The antibody covers a patch on the PUA domain of ribosomal RNA large subunit methyltransferase I from Pseudoalteromonas translucida. Its strands present aromatic side chains and an arginine, bordered by partly polar loops.

Target: TSAVYLQAGRDKSLKRKHPWLFSKAIKKIKGKPGLGDTVTIHDSEGKFLATAAYSPHSQIRARVWSFDEKEVIDQHFF

Starting Fv: VH: QVQLQESGPGLVKPSQTLSLTCSFSGFPFNSDEALFGWIRQPSGKGLEWLAYILPDDHKEYNPSLKSRLTISKDTSKNQVSLKITSVTAADTAVYFCARLDWMPADYWGQGTLVTVSS VL: DIQMTQSTSSLSASVGDRVTITCRASQRIHGFLAWYQQKPGKAVKLLIYMASRLQSGVPSRFSGSGSGTDYTLTISSLQQEDFATYFCQQLMQDPWTFGQGTKLEIK

Predicted starting complex, target first:
């Protein structure tokens, strides 16, 4: 699963459960996610924050659909 | 409370440019995470997103119409505008402006009808 | 583009009824779905966001549910002011597409 890492201090809205991640908040991306791919979102220290749908051509670069790390693992076992 | 009101020409001739303005008001208004955009609804048909503008003025357009659309924002006037060039009868619709505050369009205007006719 | 289908274009109900309106996406949208209420001459009103979250100021008789591709809006006890057209919208990917709408009419 591809991963997105935020710039330092750019995780506040996700911690308040806002579902959108704008492209300017991203520091780096591990992998090459395409449109609609699932990515994990991490703070600047690598701590899991969310699971999201990725949009490479939108300024709303990721749209969070889960804040629960366990939910991601459970979905993969379908 | 947030209010949005569309203003438009009512009638536009084919091949001309359609210009729309949305005036908004409300207290307090958090523009750091809010998007503003335009949606249209042809008579008896579905709704179609046209464009939205982000707090940092980045713009997103519906790809099928992108070459004809221009969205802009004037924060000093609390206005968002849309232009559609080279209009045809297919552009006849009710046009809505909307605000999205990090979630789906939570406030819509009442809509303004624009008819494209010779 | 993701297509949103509301298979019922119109339904009739009486005040007090429990009403369910459905919406299906052409692909998984992970709960990125909103429900709106539209009445003639009035601003469109957001009811539900993220499939199941109630917008502030919306009566608790409205609820949303679903996952994957299948989503529903439920009105637990229909009121006179609830007769309107209801439509869903996906926000999973651009362009944000809407269902065709379901008109709720007085029986």
């Amino acid at each position: 699963t591809s991963a997105v890492y935020l710039q330092a201090g750019r995780d506040k809205s996700l911690k308040r459960k806002h579902p959108w991640l704008f492209s300017k908040a991203i520091k780096k991306i591990k992998g090459k996610p395409g449109l609609g791919d699932t990515v994990t979102i991490h703070d600047s220290e690598g701590k899991f924050l969310a699971t999201a749908a990725y949009s490479p051509h939108s300024q709303i670069r990721a749209r969070v659909w889960s804040f629960d790390e366990k939910e991601v693992i459970d979905q993969h076992f379908f | 409370q947030v209010q949005l009101q569309e203003s438009g020409p009512g009638l536009v001739k084919p091949s001309q440019t359609l210009s729309l303005t949305c005036s908004f008001s409300g207290f307090p208004f958090n523009s750091d995470e809010a998007l503003f955009g335009w949606i249209r609804q042809p008579s008896g048909k579905g709704l179609e997103w046209l464009a939205y503008i982000l707090p940092d003025d980045h713009k997103e357009y519906n790809p099928s119409l992108k070459s004809r659309l221009t969205i802009s924002k004037d924060t000093s006037k609390n206005q968002v505008s849309l232009k559609i060039t080279s209009v045809t009868a297919a552009d006849t619709a009710v046009y809505f402006c909307a605000r999205l505050d990090w979630m789906p369009a939570d406030y819509w205007g009442q809509g303004t009808l624009v008819t494209v006719s010779s | 583009d993701i297509q949103m289908t509301q298979s019922t274009s119109s339904l009739s109900a009486s005040v007090g009824d429990r009403v369910t309106i459905t919406c299906r996406a052409s692909q998984r949208i992970h709960g990125f779905l909103a429900w709106y209420q539209q009445k003639p001459g009035k601003a469109v009103k957001l009811l539900i966001y993220m499939a199941s979250r109630l917008q502030s100021g919306v009566p608790s008789r409205f609820s949303g549910s679903g996952s994957g591709t299948d989503y529903t809006l439920t009105i637990s006890s229909l009121q006179q002011e609830d007769f309107a057209t209801y439509f869903c919208q996906q926000l999973m990917q651009d362009p944000w597409t809407f269902g065709q709408g379901t008109k709720l009419e007085i029986k």

All structures and binding effects here are computed, not measured. Numbering runs sequentially along each chain, not by an antibody scheme, and residues without a chain label belong to the target. Each mutant is built on and compared with the template, the best design so far.

Heavy-chain W102H replaces a CDR-H3 tryptophan lying against H18 and P19. One would expect this mutant to bind about as tightly as the template, which stays. The histidine touches S13, H18, W20 and F22 and forms a backbone hydrogen bond with W20. Losses elsewhere, including the salt bridge from light-chain D94 to R63, may cancel those gains.

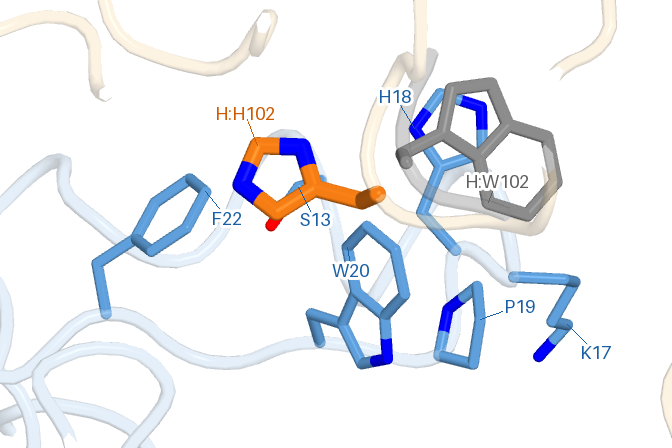
Heavy-chain W102H, old side chain gray and new orange, with target H18, P19, W20 and F22 in blue. These views use one predicted model apiece and draw its polar contacts as dashes; the discussion ignores those that don't recur across predictions.

Heavy-chain D56W+H58T with light-chain F32E+W96L alters residues that respectively graze K24, touch Q59, cover R63 through W65, and rest on W20 and I60. The set pushes predicted binding downward. No reliable pose emerges, so no single mutation can be blamed.

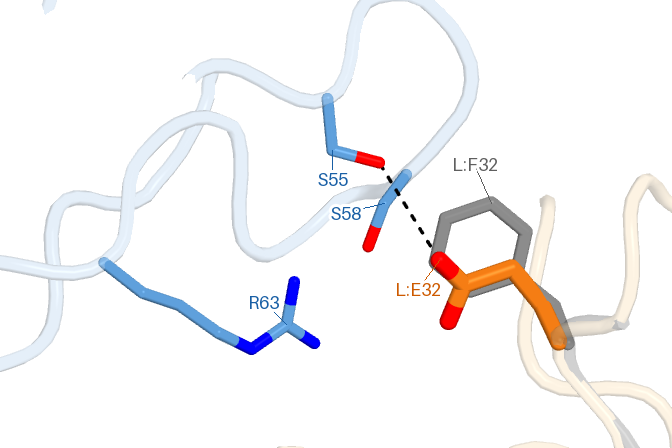
Light-chain F32E near S55, S58 and R63, with the old binder superposed on the new pose.

Heavy-chain L100F enlarges a CDR-H3 leucine that touches W20. The computed outcome is essentially no change. Phenylalanine meets the same tryptophan, so there seems to be room for a ring but little reward.

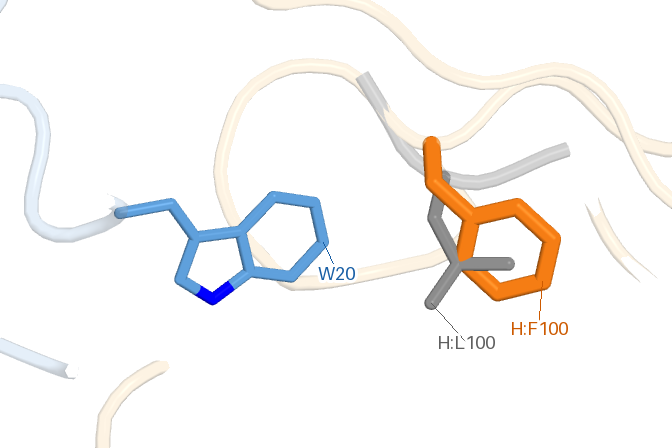
Heavy-chain L100F beside W20.

Heavy-chain Y52R puts a charge where a CDR-H2 tyrosine leans on I60. Introducing it leaves predicted affinity about the same. Arginine keeps the I60 contact and hydrogen-bonds to S58, but repulsion from nearby R63 may offset that bond.

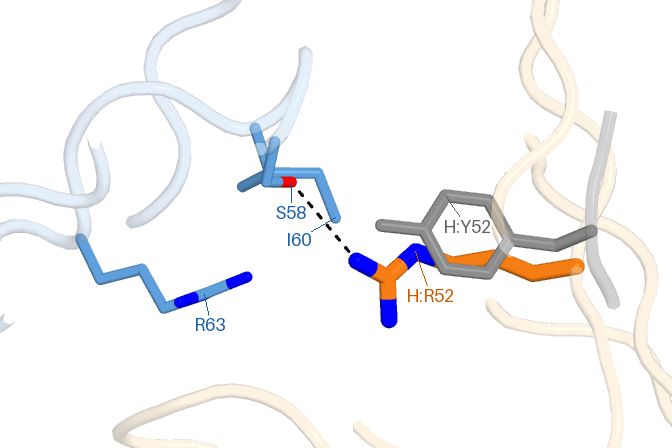
Heavy-chain Y52R with S58, I60 and R63.

Heavy-chain L100Y+W102Q with light-chain R53D+M92L changes the CDR-H3 contacts to H18, P19 and W20, an arginine grazing K17, and a methionine engaging A53 and R63. One would expect weaker binding from this mutant. Its geometry is too uncertain to show why.

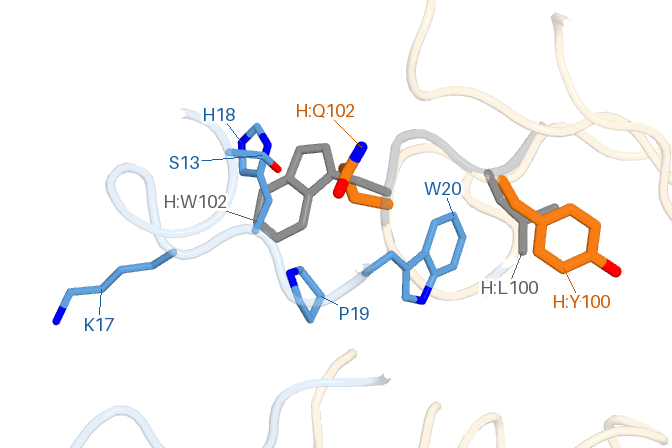
Heavy-chain L100Y+W102Q near H18, P19 and W20.

Heavy-chain W102Y tries another ring against H18 and P19. Modelled binding hardly moves. Tyrosine keeps both contacts, reaches W20 and hydrogen-bonds to H18, apparently a fair exchange for the larger indole.

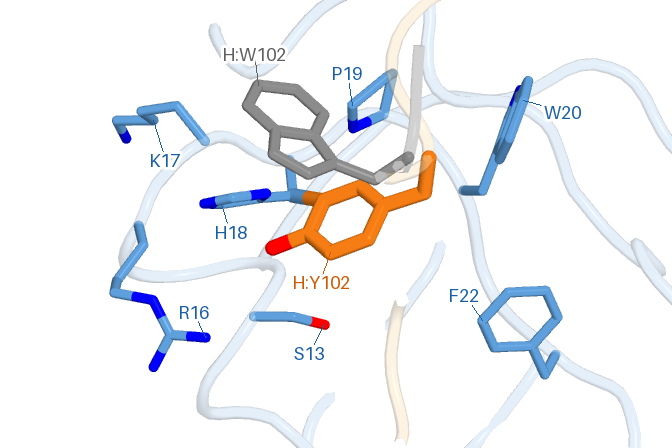
Heavy-chain W102Y with H18, P19 and W20.

Light-chain F32H changes the CDR-L1 ring covering R63, V64 and W65. The predicted outcome is an improvement, and this mutant becomes the template. Histidine stays against R63 and hydrogen-bonds to the V64 backbone, while light-chain L91 gains contact with W20. The likely advantage is a ring that can both pack and satisfy a backbone polar group, which phenylalanine cannot.

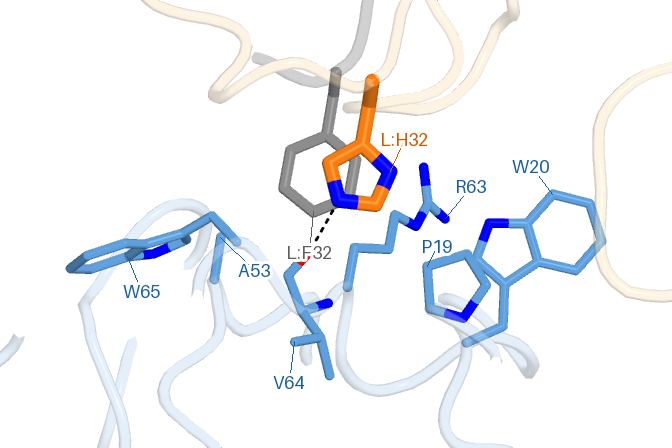
Light-chain F32H beside R63, V64 and W65.

Heavy-chain E33N with light-chain H32F+M50V+M92E reverts that histidine and alters side chains touching F22, P19 and A53. Introducing the set sharply decreases predicted affinity. There is no trustworthy pose; losing the V64 hydrogen bond plausibly contributes, but the mutations cannot be separated.

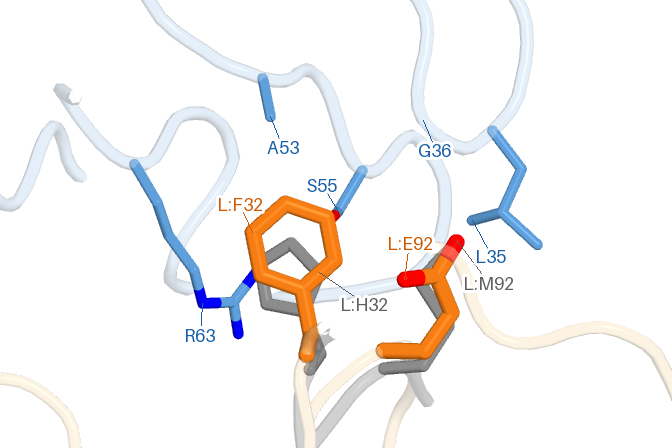
Light-chain H32F+M92E near A53 and R63, with the old binder superposed on the new pose.

Light-chain W96F shrinks the CDR-L3 tryptophan spanning W20 and I60. One would expect it to bind more weakly than the template. The new ring cannot be placed with confidence, but may be too small to cover both partners.

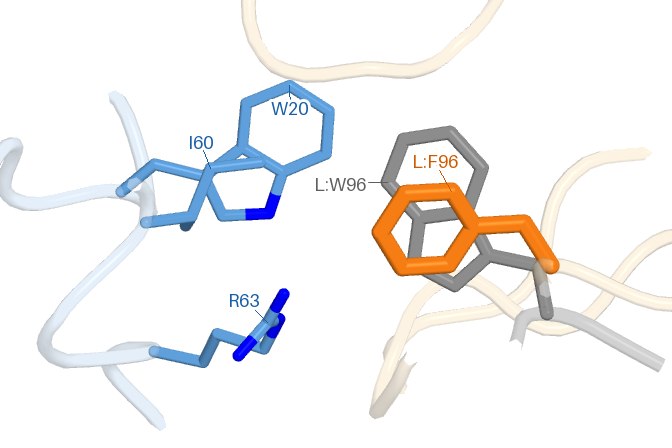
Light-chain W96F with W20, I60 and R63.

Heavy-chain H58G+W102Y+M103R with light-chain H30F changes residues that respectively touch Q59, touch H18, graze W20 and rest on W65. Together they leave predicted binding about level, and none is kept. Tyrosine meets S13, H18 and F22, and phenylalanine spans W65 and F78, while glycine and arginine scarcely reach the target. Gains and losses may balance.

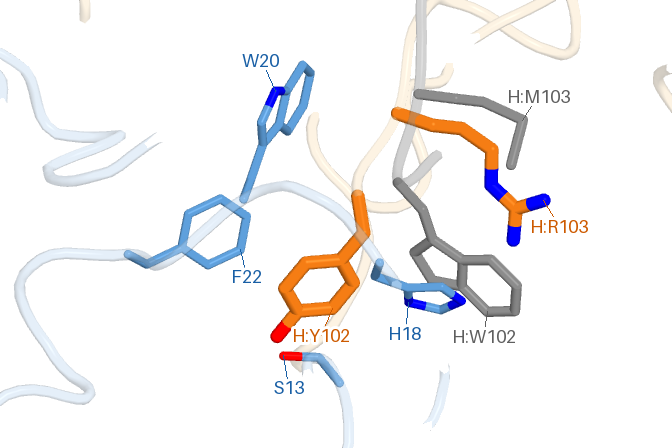
Heavy-chain W102Y+M103R near S13, H18, W20 and F22.

Heavy-chain W102L removes the ring lying on H18. The computed outcome is a decline in binding. Leucine touches H18 and F22, but heavy-chain L35 loses W20. Since histidine and tyrosine are tolerated on the starting template, a flat aromatic face may be what matters.

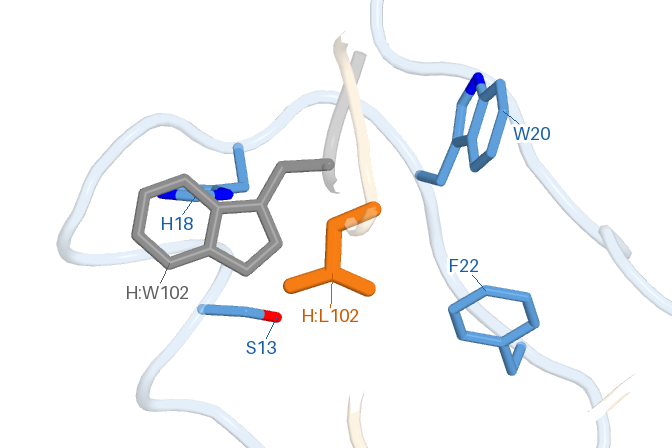
Heavy-chain W102L with H18, W20 and F22.

Heavy-chain W102T puts a small polar residue at the same H18 contact. Introducing it decreases predicted affinity, although threonine touches S13 and hydrogen-bonds to R16 and, through its backbone, H18. Contacts with A53, S58 and Q59 are lost elsewhere, and the new bonds apparently cannot repay those losses and the missing ring.

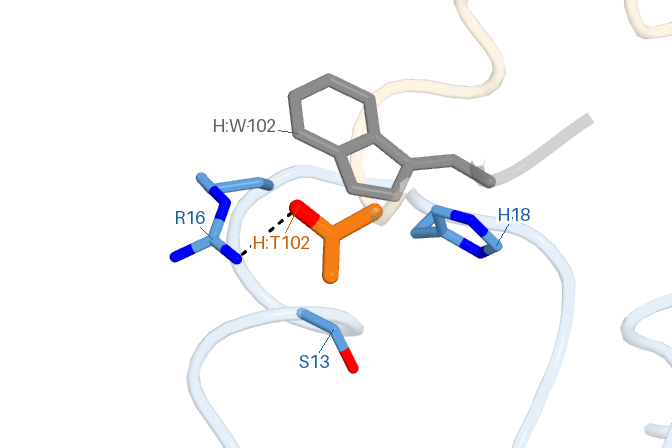
Heavy-chain W102T with S13, R16 and H18.

Light-chain H30V replaces the CDR-L1 histidine resting on W65. One would expect much weaker binding. The pose is unresolved, but a short, branched side chain may be a poor substitute for a ring against that tryptophan.

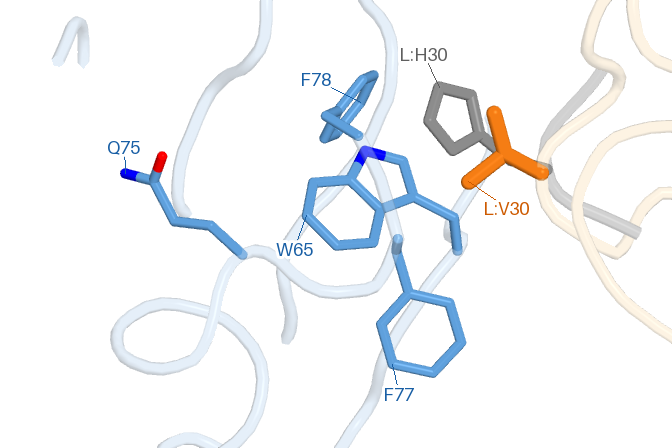
Light-chain H30V near W65, F77 and F78.

Light-chain M92E changes a CDR-L3 residue whose side chain touches A53 and whose backbone hydrogen-bonds to R63. It pushes predicted binding upward and joins the template. Glutamate gives up A53 but keeps the backbone bond, while heavy-chain E33 gains a salt bridge to R16 and heavy-chain E60 engages Q59. The benefit may come from those distant adjustments or from negative charge near R63.

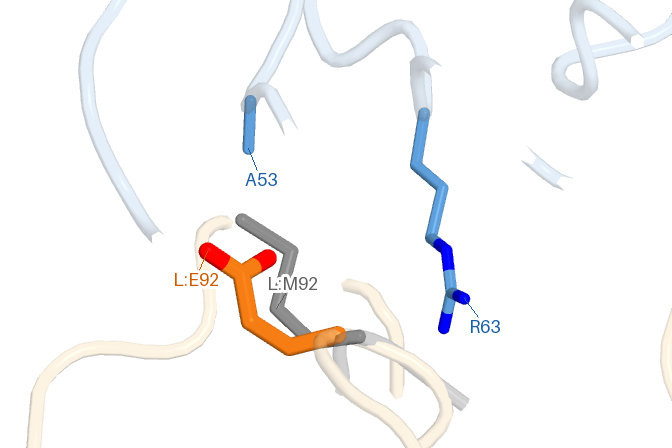
Light-chain M92E beside A53 and R63.

Heavy-chain L35F enlarges a CDR-H1 leucine sitting on W20 and F22. The modelled outcome is weaker binding. The ring keeps both partners, but heavy-chain L54 loses Q59 and light-chain H32 loses W65. In this template, the extra bulk may shift the fit unfavorably.

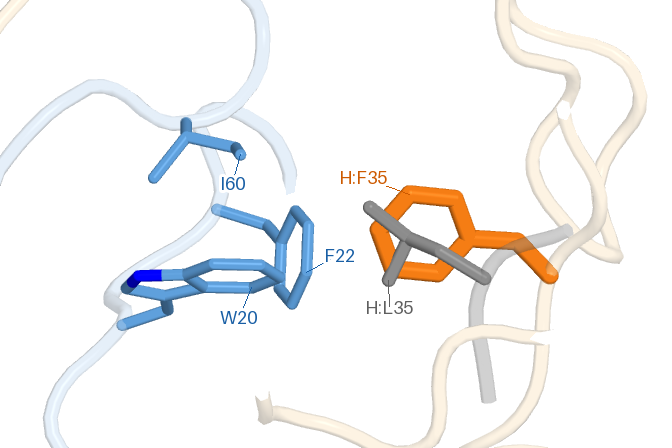
Heavy-chain L35F with W20, F22 and I60.

Light-chain W96I puts an aliphatic side chain in place of the indole on W20 and I60. Introducing it greatly decreases predicted affinity. No dependable pose is available, but taken with the phenylalanine result, this suggests that the site needs tryptophan's breadth as well as its hydrophobicity.

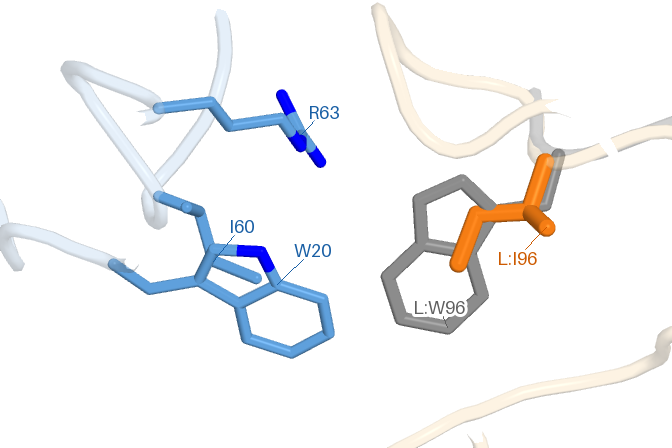
Light-chain W96I near W20, I60 and R63.

Heavy-chain L54H changes a CDR-H2 leucine touching F22 and Q59. One would expect about the same binding, so the template stands. Histidine keeps only F22, and new polar contacts, from heavy-chain H58 to Q59 and heavy-chain D32 to K24, may compensate.

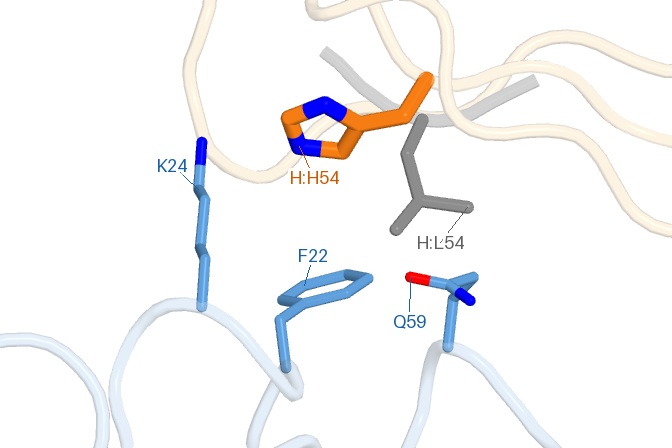
Heavy-chain L54H with F22, K24 and Q59.

Heavy-chain W102Y returns on the current template, where the tryptophan touches H18. It nudges predicted binding slightly downward. Tyrosine again lies against H18 and hydrogen-bonds to it, and the contacts do not clearly explain the small loss.

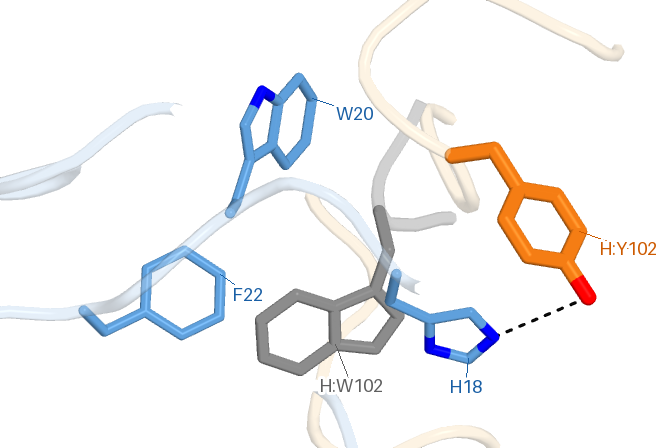
Heavy-chain W102Y beside H18, W20 and F22.

Heavy-chain L35F+P104G with light-chain E92M+D94E changes the leucine on W20 and F22, a proline with no stable target contact, the glutamate whose backbone bonds to R63, and the aspartate linking S58 and R63. The predicted outcome is an improvement, and all four are kept. Phenylalanine rests on W20, glycine makes no steady contact, methionine regains A53 while holding the backbone bond, and the new glutamate preserves the S58 hydrogen bond and R63 salt bridge. Glycine's flexibility or glutamate's reach might accommodate a phenylalanine that is unfavorable alone, but no mutant isolates the cause.

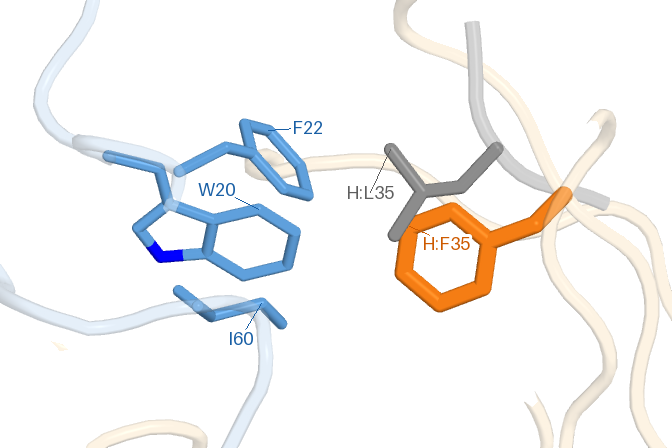
Heavy-chain L35F near W20, F22 and I60.

This last mutant is the best overall, differing from the start by heavy-chain L35F+P104G and light-chain F32H+D94E. It is predicted to bind far better than the starting Fv, with moderate confidence in the modelled interface.

Final Fv: VH: QVQLQESGPGLVKPSQTLSLTCSFSGFPFNSDEAFFGWIRQPSGKGLEWLAYILPDDHKEYNPSLKSRLTISKDTSKNQVSLKITSVTAADTAVYFCARLDWMGADYWGQGTLVTVSS VL: DIQMTQSTSSLSASVGDRVTITCRASQRIHGHLAWYQQKPGKAVKLLIYMASRLQSGVPSRFSGSGSGTDYTLTISSLQQEDFATYFCQQLMQEPWTFGQGTKLEIK

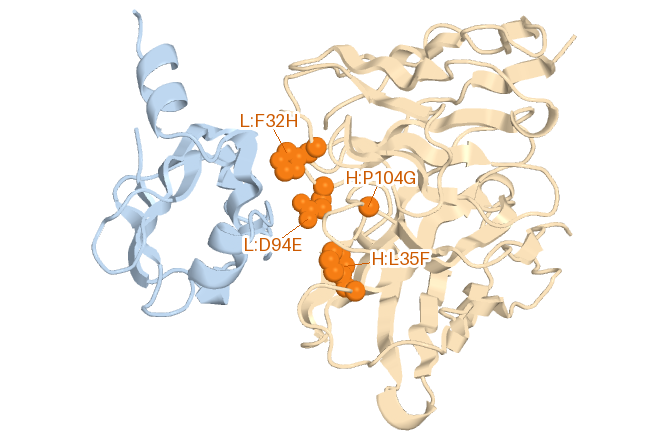
The final complex, target pale blue and binder pale orange, with side chains that differ from the start as orange spheres.

For this target, the predictions favor rings against the aromatic patch: tryptophan at light-chain 96 over W20 and I60, an aromatic residue, preferably tryptophan, at heavy-chain 102 against H18, and a ring at light-chain 30 against W65. Heavy-chain 35 supplies hydrophobic contact with W20, though phenylalanine is favored there only alongside other mutations.

Around R63, they favor polar partners: histidine at light-chain 32 to reach the V64 backbone, an acidic residue at light-chain 94 for S58 and R63, and backbone hydrogen bonds from light-chain 91 and 92, the latter taking methionine or glutamate according to context. Heavy-chain 52, 54 and 100 tolerate the substitutions tried without benefiting. The changes to avoid, on these predictions, are shrinking light-chain W96, putting valine at light-chain 30, and trading the ring at heavy-chain 102 for leucine or threonine, even when new hydrogen bonds appear.